# Mutations in a minibinder against a pyridoxamine 5'-phosphate oxidase domain protein

The target is a bacterial pyridoxamine 5'-phosphate oxidase N-terminal domain-containing protein: MDDTLQKLIHELLQQQNLGVLATSAAGHPYTTLVGFAATADMKQLLFATHRATRKYANLSVDQRVSLLIDNRSNRAEDFRIAAALTAFGTAREVPAEEQDGMRAIFFAKHPMLKEFVSSPGCALCRISVQRYSLVRRFQDVMELVLDGPDPCP

The starting design is a helical minibinder of 88 residues: SELEEEEAALLARLEEMLAEAEELLERAEAGEPGAKARAGRVFFEMASQINRVLKRDPDSPVLQDRYALTMKRFGEVGPEFAKMLFGN

In silico complex, binder last:
């Protein structure tokens, strides 16, 4: 596979901290800002949410999600390398047996969120990524297709 | 060196981000809804960028000091940001 595309996506996932998560229920889309962290193999994206939220409730109805990650800033170098990355996949709460490992990944990136995410009402979720779509400064769409997990539990 | 250039670029970005956060705190003091949470977002982003570079240069006293100051400022507005981030 294209090592150049994987490196571009990896760098973007490492450098960006927030993304727009799209969830849905009964055809009604809902978008929210989330903090995210990628696993080293880029196959999973972690995010946290209180369980008493629409985004969490939506996942019980429809696990399909997308996460938009954007590196736009007001600095001049970003105008030359502006990129938008969309991850497509399914999301569910991290299973109990994987919590410690996934929490370690999330908190290594976001230590300032540890107290908030450690509260009992907060869930750590993962997106099993099936595809990345990268758009750079001139509308070319590049896609990285991953060996997807089962799309439905 | 490449690392020294990266740290200098980071420090310049942090000055711009701090100015943005201070403006948002002024707007919050004036009663603008959501401005405090938005300032929290800026401090969160600052801390995250510093932490990323500190992992590669853990003994940098300049970055350690900036991280501590940024975390203090985040603590002042972090609950509003967390409510926005996790509560929707």
């Amino acid at each position: 596979m294209d090592d150049t595309l994987q490196k571009l996506i990896h760098e973007l996932l490492q450098q960006q901290n927030l993304g727009v998560l799209a969830t849905s229920a009964a055809g009604h889309p809902y978008t929210t800002l989330v903090g995210f962290a990628a696993t080293a193999d880029m196959k999973q994206l972690l995010f946290a949410t209180h369980r008493a939220t629409r985004k969490y409730a939506n996942l019980s109805v429809d696990q399909r999600v997308s996460l938009l990650i954007d590196n736009r800033s007001n600095r001049a170098e970003d105008f030359r390398i502006a990129a938008a990355l969309t991850a497509f996949g399914t999301a569910r709460e991290v299973p109990a047996e994987e919590q410690d490992g996934m929490r370690a990944i999330f908190f290594a990136k976001h230590p300032m969120l540890k107290e908030f995410v450690s509260s009992p009402g907060c869930a750590l979720c993962r997106i099993s990524v099936q595809r990345y779509s990268l758009v750079r400064r001139f509308q070319d769409v590049m896609e990285l297709v991953l060996d997807g997990p089962d799309p439905c539990p | 060196s490449e690392l020294e250039e990266e740290e200098a670029a980071l420090l310049a970005r942090l000055e711009e981000m701090l100015a943005e956060a201070e403006e948002l705190l002024e707007r919050a003091e004036a009663g603008e809804p959501g401005a405090k949470a938005r300032a929290g977002r800026v401090f969160f982003e600052m801390a995250s960028q510093i932490n990323r570079v500190l992992k590669r240069d853990p003994d940098s006293p300049v970055l350690q000091d900036r991280y501590a100051l940024t975390m203090k400022r985040f603590g002042e507005v972090g609950p509003e940001f967390a409510k926005m981030l996790f509560g929707n």

The site is a largely nonpolar surface that includes target L18, L33, V34, P111, M112, L113, F116 and V117, with polar Q15, N17, H50 and R75 alongside. The binder meets it mainly through helices 2 and 3. All structures and effects on binding described here are computed, so treat them as plausible guesses rather than measurements.

## R13Q, S48I and N51Y

In the starting design, which is the initial lead, binder R13 sits near the like charge of target R75. Binder S48 grazes target N17, K109, H110 and M112, while binder N51 rests on target P111 and hydrogen-bonds to the A108 backbone. With R13Q, S48I and N51Y together, the design ranks far worse.

The new I48 contacts target N17 and M112, and Y51 stays on P111, but binder positions 51 and 55 both lose their hydrogen bonds to target A108. Those losses may outweigh the contacts gained, though no single mutation can be blamed.

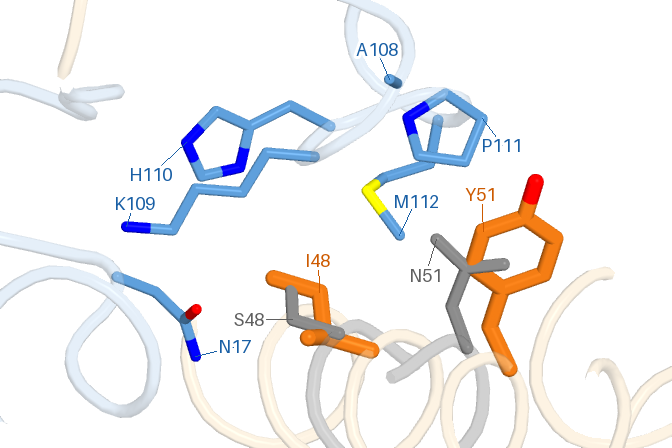
S48I and N51Y near target N17, A108, P111 and M112, with old side chains in gray, new ones in orange and target residues in blue. Throughout, dashed lines are the polar contacts of just the one model drawn; a bond that most other predictions lack is treated as absent in the text.

## R13K, L85K and F86Y

R13K keeps the positive charge near target R75, while L85K and F86Y alter the end of helix 3. There, binder L85 lies against target L33 and V34, and binder F86 against target A48, H50, L113, F116 and V117. The predicted effect is strongly negative.

The binder can no longer be placed reliably. Putting a charged lysine against nonpolar residues is a plausible cause, but the mutations are not separated here.

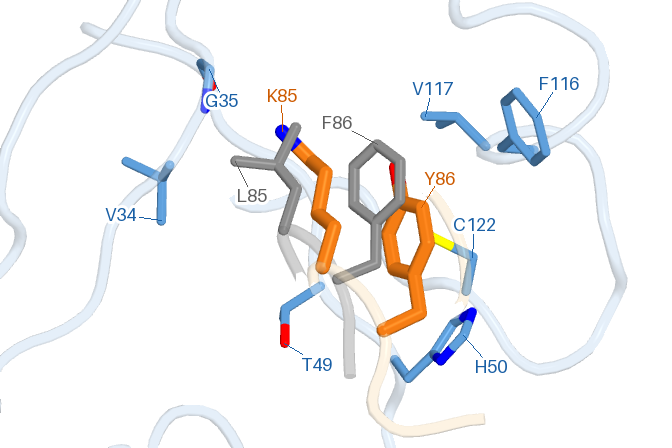
F86Y and L85K laid onto the earlier design's pose, near target V34, H50, F116 and V117.

## F86Y

F86Y alone adds a hydroxyl to that well-surrounded binder ring, at a residue that also makes a backbone-to-backbone hydrogen bond with target H50. This is expected to hurt.

Y86 keeps the backbone bond and still meets target A48, F116 and V117, but loses its packing against H50 and L113. The polar hydroxyl probably shifts the ring in a pocket better suited to phenylalanine.

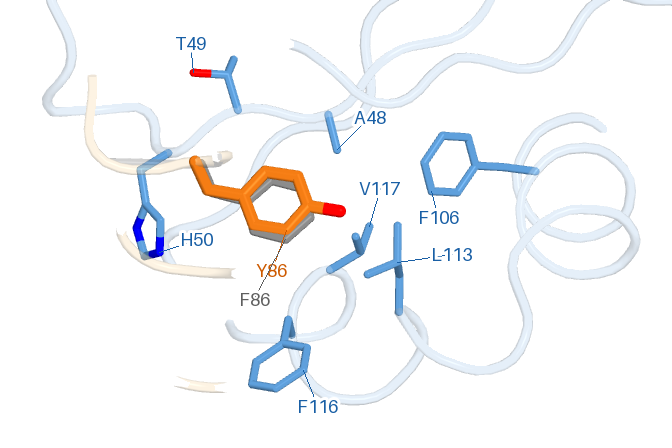
F86Y among target A48, H50, L113, F116 and V117.

## E16H, E45R and F74I

This design changes each binder helix. E16 brushes target R75, E45 hydrogen-bonds to target N17 and leans on L18, and F74 covers target M112 and F116. With E16H, E45R and F74I, the modelled interface deteriorates sharply.

No dependable binding arrangement emerges. The charge reversal at 45 could disrupt the hydrogen bond and the smaller side chain at 74 could leave a gap, but their shares are unknown.

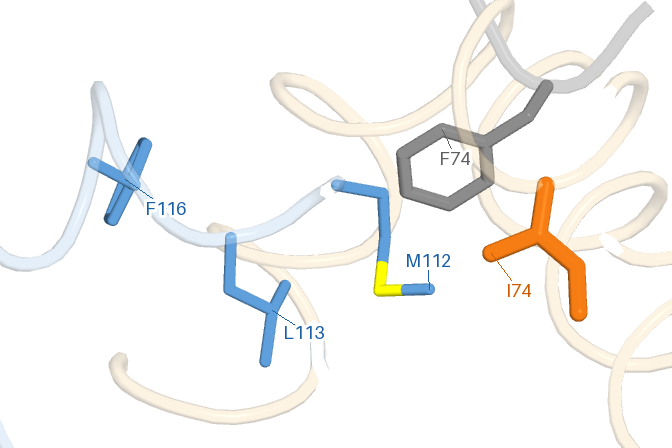
F74I beside target M112, L113 and F116.

## E2S

E2S replaces a glutamate at the beginning of binder helix 1 that has no lasting contact with the target. The design ranks about the same as the current lead and is not kept. Serine makes no stable contact either, which likely explains the neutral result.

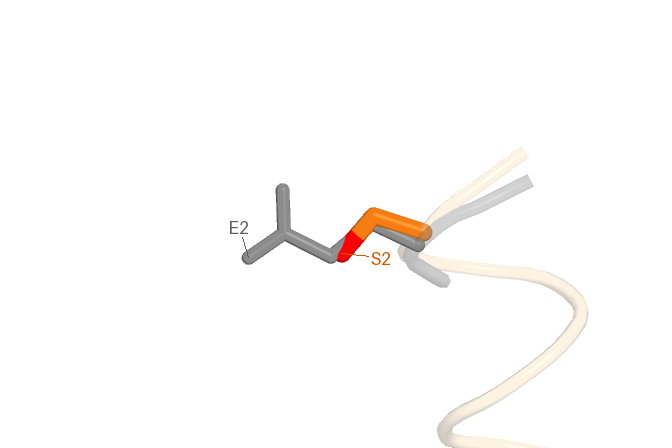
E2S, with no target residue close enough to be drawn.

## N88Q

N88Q lengthens the binder's terminal residue, whose backbone hydrogen-bonds to target Y30. The predicted effect is neutral, and the lead is unchanged. Q88 makes the same bond, as is reasonable for an interaction that does not use its side chain.

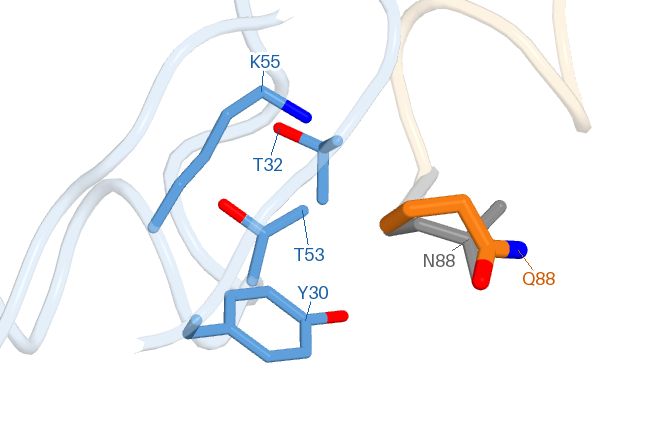
N88Q near target Y30, T32, T53 and K55.

## F44Q

Binder F44, in helix 2, nestles among target N17, L18, H110, M112 and L113. F44Q exchanges its ring for a flexible amide, and is expected to hurt badly.

The prediction no longer settles on a clear placement. Since this is the only mutation, the nonpolar ring appears to be a central anchor.

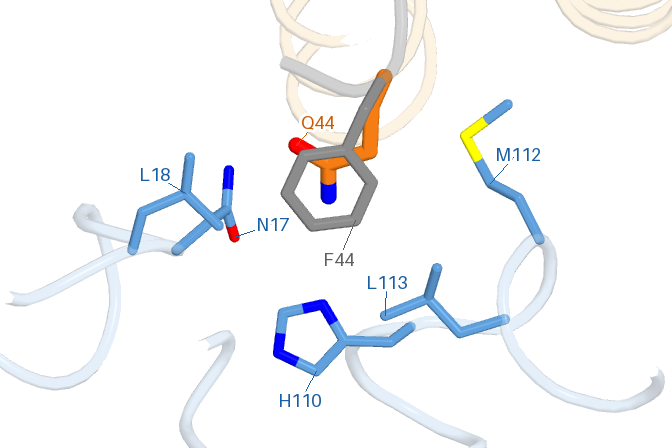
F44Q among target N17, L18, H110, M112 and L113.

## F44Y

F44Y retains the ring that sits between target L18, M112 and their neighbours, and adds a hydroxyl. The design ranks worse than the current lead.

Y44 preserves most of the packing and hydrogen-bonds to target H110, while binder F81 gains contact with target L18. The contacts alone do not explain the decline. Perhaps the new bond fails to repay the cost of removing water from the hydroxyl.

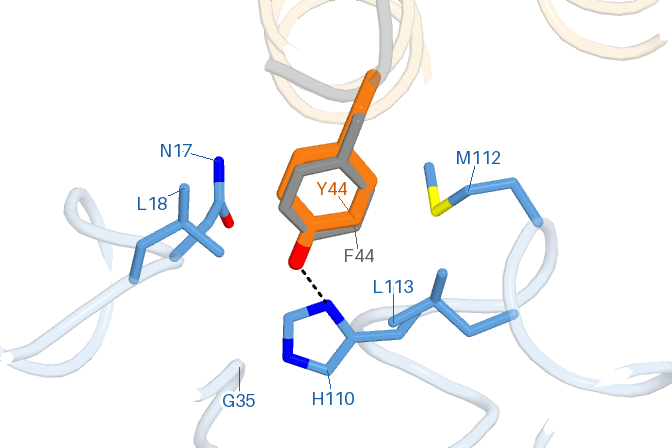
F44Y with target N17, L18, H110, M112 and L113.

## L85Y

L85Y puts a large aromatic side chain where the binder's leucine meets target L33 and V34. The modelled interface deteriorates.

Despite its size, Y85 only skims target L33, V34 and K55. A flat, rigid ring probably fits this spot less closely than a branched aliphatic group.

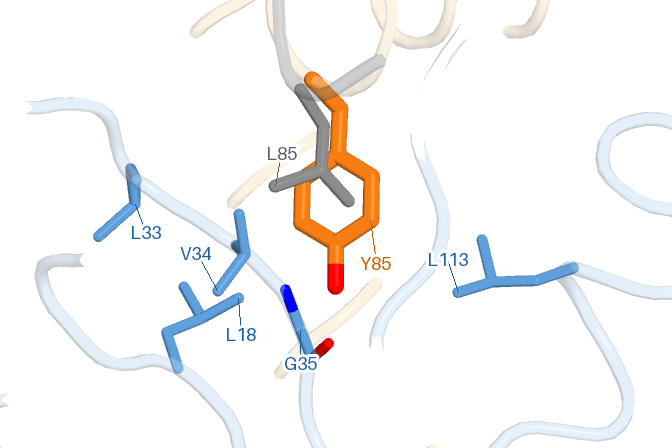
L85Y near target L18, L33, V34 and L113.

## R73Y, M84V and G87A

In binder helix 3, R73 has no persistent target contact and M84 lightly touches target L33. In the tail beyond, G87 grazes target H50 and T53. The predicted effect of R73Y, M84V and G87A is positive, and this design becomes the current lead.

The new residues engage the target no more than the old ones. The gains lie elsewhere: binder P79, F81 and L85 now reach target F116, L18 and L113, respectively. Helix 3 may seat more closely, perhaps because alanine restrains the tail, but none of the mutations is tested alone.

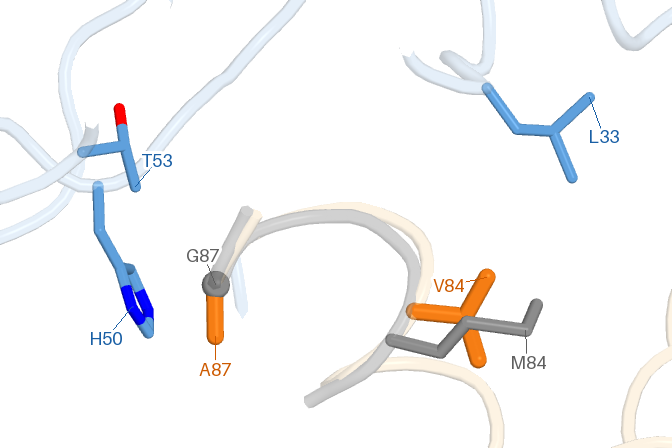
G87A and M84V near target L33, H50 and T53.

## L85I

In the new lead, binder L85 contacts target L33, V34 and L113. L85I moves the side chain's branch point while keeping its size. The design ranks about level, so leucine stays.

I85 holds the same contacts, suggesting that either aliphatic shape fits. A salt bridge also appears between binder E16 and target R75, without an evident net benefit.

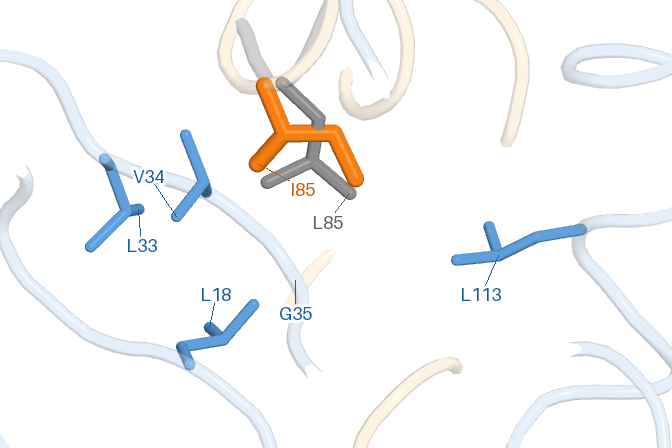
L85I beside target L18, L33, V34 and L113.

## R52T

R52T shortens a residue in binder helix 2 that lies against target Q15. The predicted effect is negative.

T52 has no consistent target contact, and new packing between binder V84 and target L33 does not compensate. Threonine is probably too short to reach Q15, and it is also less favourable in a helix.

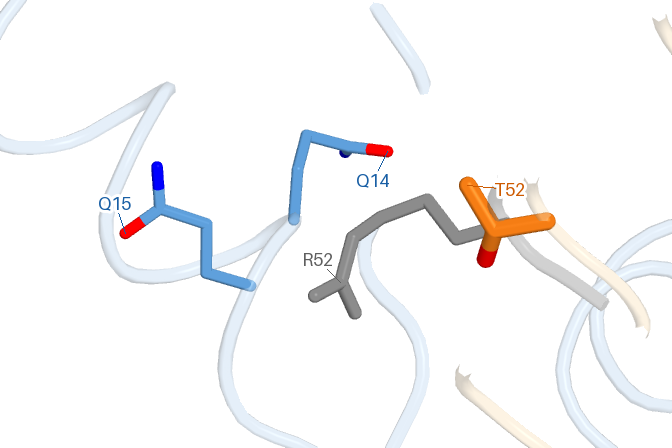
R52T near target Q14 and Q15.

## L85A

L85A cuts the binder side chain spanning target L33, V34 and L113 down to a methyl group. The design ranks far worse than the current lead.

A85 makes only glancing contact with L33, and neighbouring binder F86 loses its packing against target H50. Leucine's bulk seems both to fill this part of the site and to help position the adjacent ring.

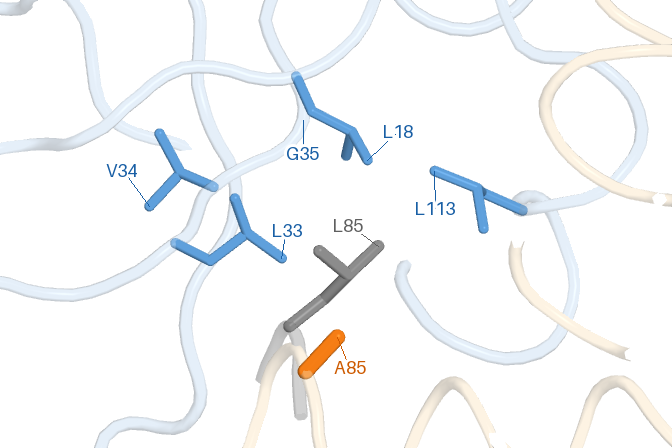
L85A with target L18, L33, V34 and L113.

## E16Q, F44I and Q49V

In the current lead, binder E16 has no regular target partner, Q49 brushes target N74, and F44 occupies the patch around target L18 and M112. Combining E16Q, F44I and Q49V is expected to hurt severely.

The binder's position becomes uncertain. Loss of the ring at 44 is the likeliest cause, given the similar result with glutamine, although the other mutations may contribute.

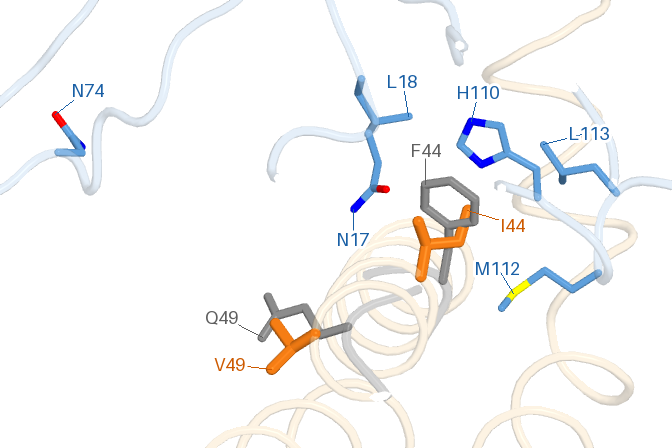
F44I and Q49V near target N17, L18, N74, M112 and L113.

## P79F

P79F replaces a proline in binder helix 3 that rests against target F116. The modelled interface deteriorates.

F79 still meets F116, so the contacts offer no clear explanation. Proline may support a local backbone shape that suits the end of this helix.

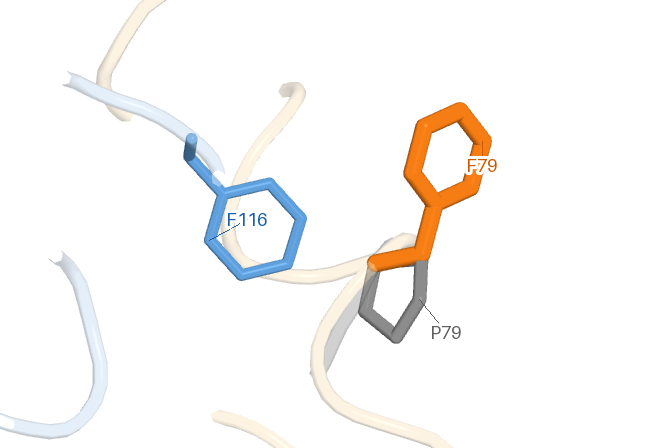
P79F beside target F116.

## Y67W

Y67W enlarges an aromatic residue in binder helix 3 that only just reaches target P111. The design ranks better and becomes the lead.

W67 now sits against P111, and binder M17 gains contact with target R75. Aromatic faces pair well with proline rings, and the broader indole probably closes a gap that tyrosine leaves.

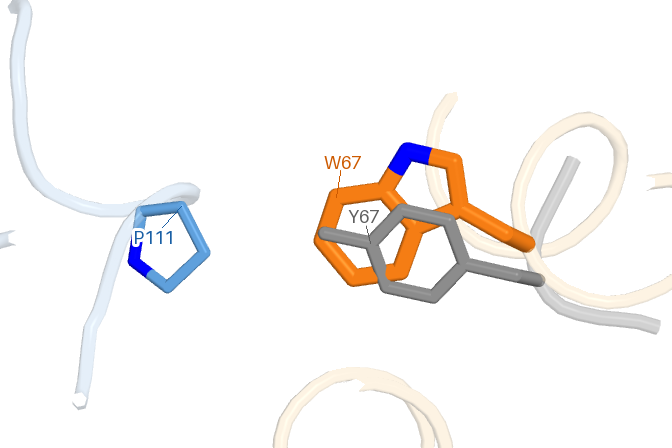
Y67W beside target P111.

## The final design: Y67W, R73Y, M84V and G87A

The best design overall carries these four mutations: SELEEEEAALLARLEEMLAEAEELLERAEAGEPGAKARAGRVFFEMASQINRVLKRDPDSPVLQDRWALTMKYFGEVGPEFAKVLFAN

It ranks far better than the starting design, and its interface is predicted with confidence. Binder helices 2 and 3 cover the nonpolar surface, while helix 1 meets a target loop: binder R13 lies against target A76, and binder M17 and E20 engage target R75 through packing and a salt bridge, respectively.

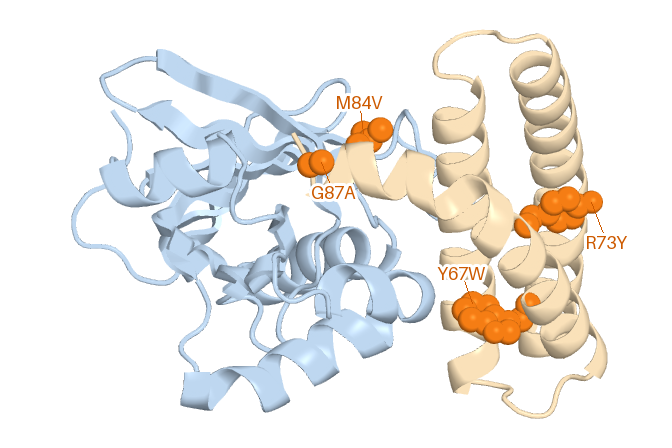
The final complex, with the target in pale blue, the binder in pale orange and the side chains changed by Y67W, R73Y, M84V and G87A as orange spheres.

## What this target wants from a binder

The predictions favor closely fitted nonpolar side chains at binder positions 44, 85 and 86. Phenylalanine is preferred at 44, against target L18, M112 and L113, and at 86, against target A48, F116 and V117. Tyrosine ranks worse at both, even when it adds a hydrogen bond. Position 85 suits leucine or isoleucine against target L33 and V34, whereas alanine appears too small and tyrosine poorly shaped.

Around these anchors, the predictions favor tryptophan at binder position 67 against target P111, arginine over threonine at 52, and proline over phenylalanine at 79. Binder Y73, V84 and A87 are supported only as a set. Keeping binder E45, F74 and the hydrogen bonds from N51 and K55 to target A108 looks prudent, though that evidence comes from combined mutations. The changes tried at binder positions 2 and 88 make little difference. For predicted binding, the main things to avoid are shrinking the anchors and adding polar groups to them.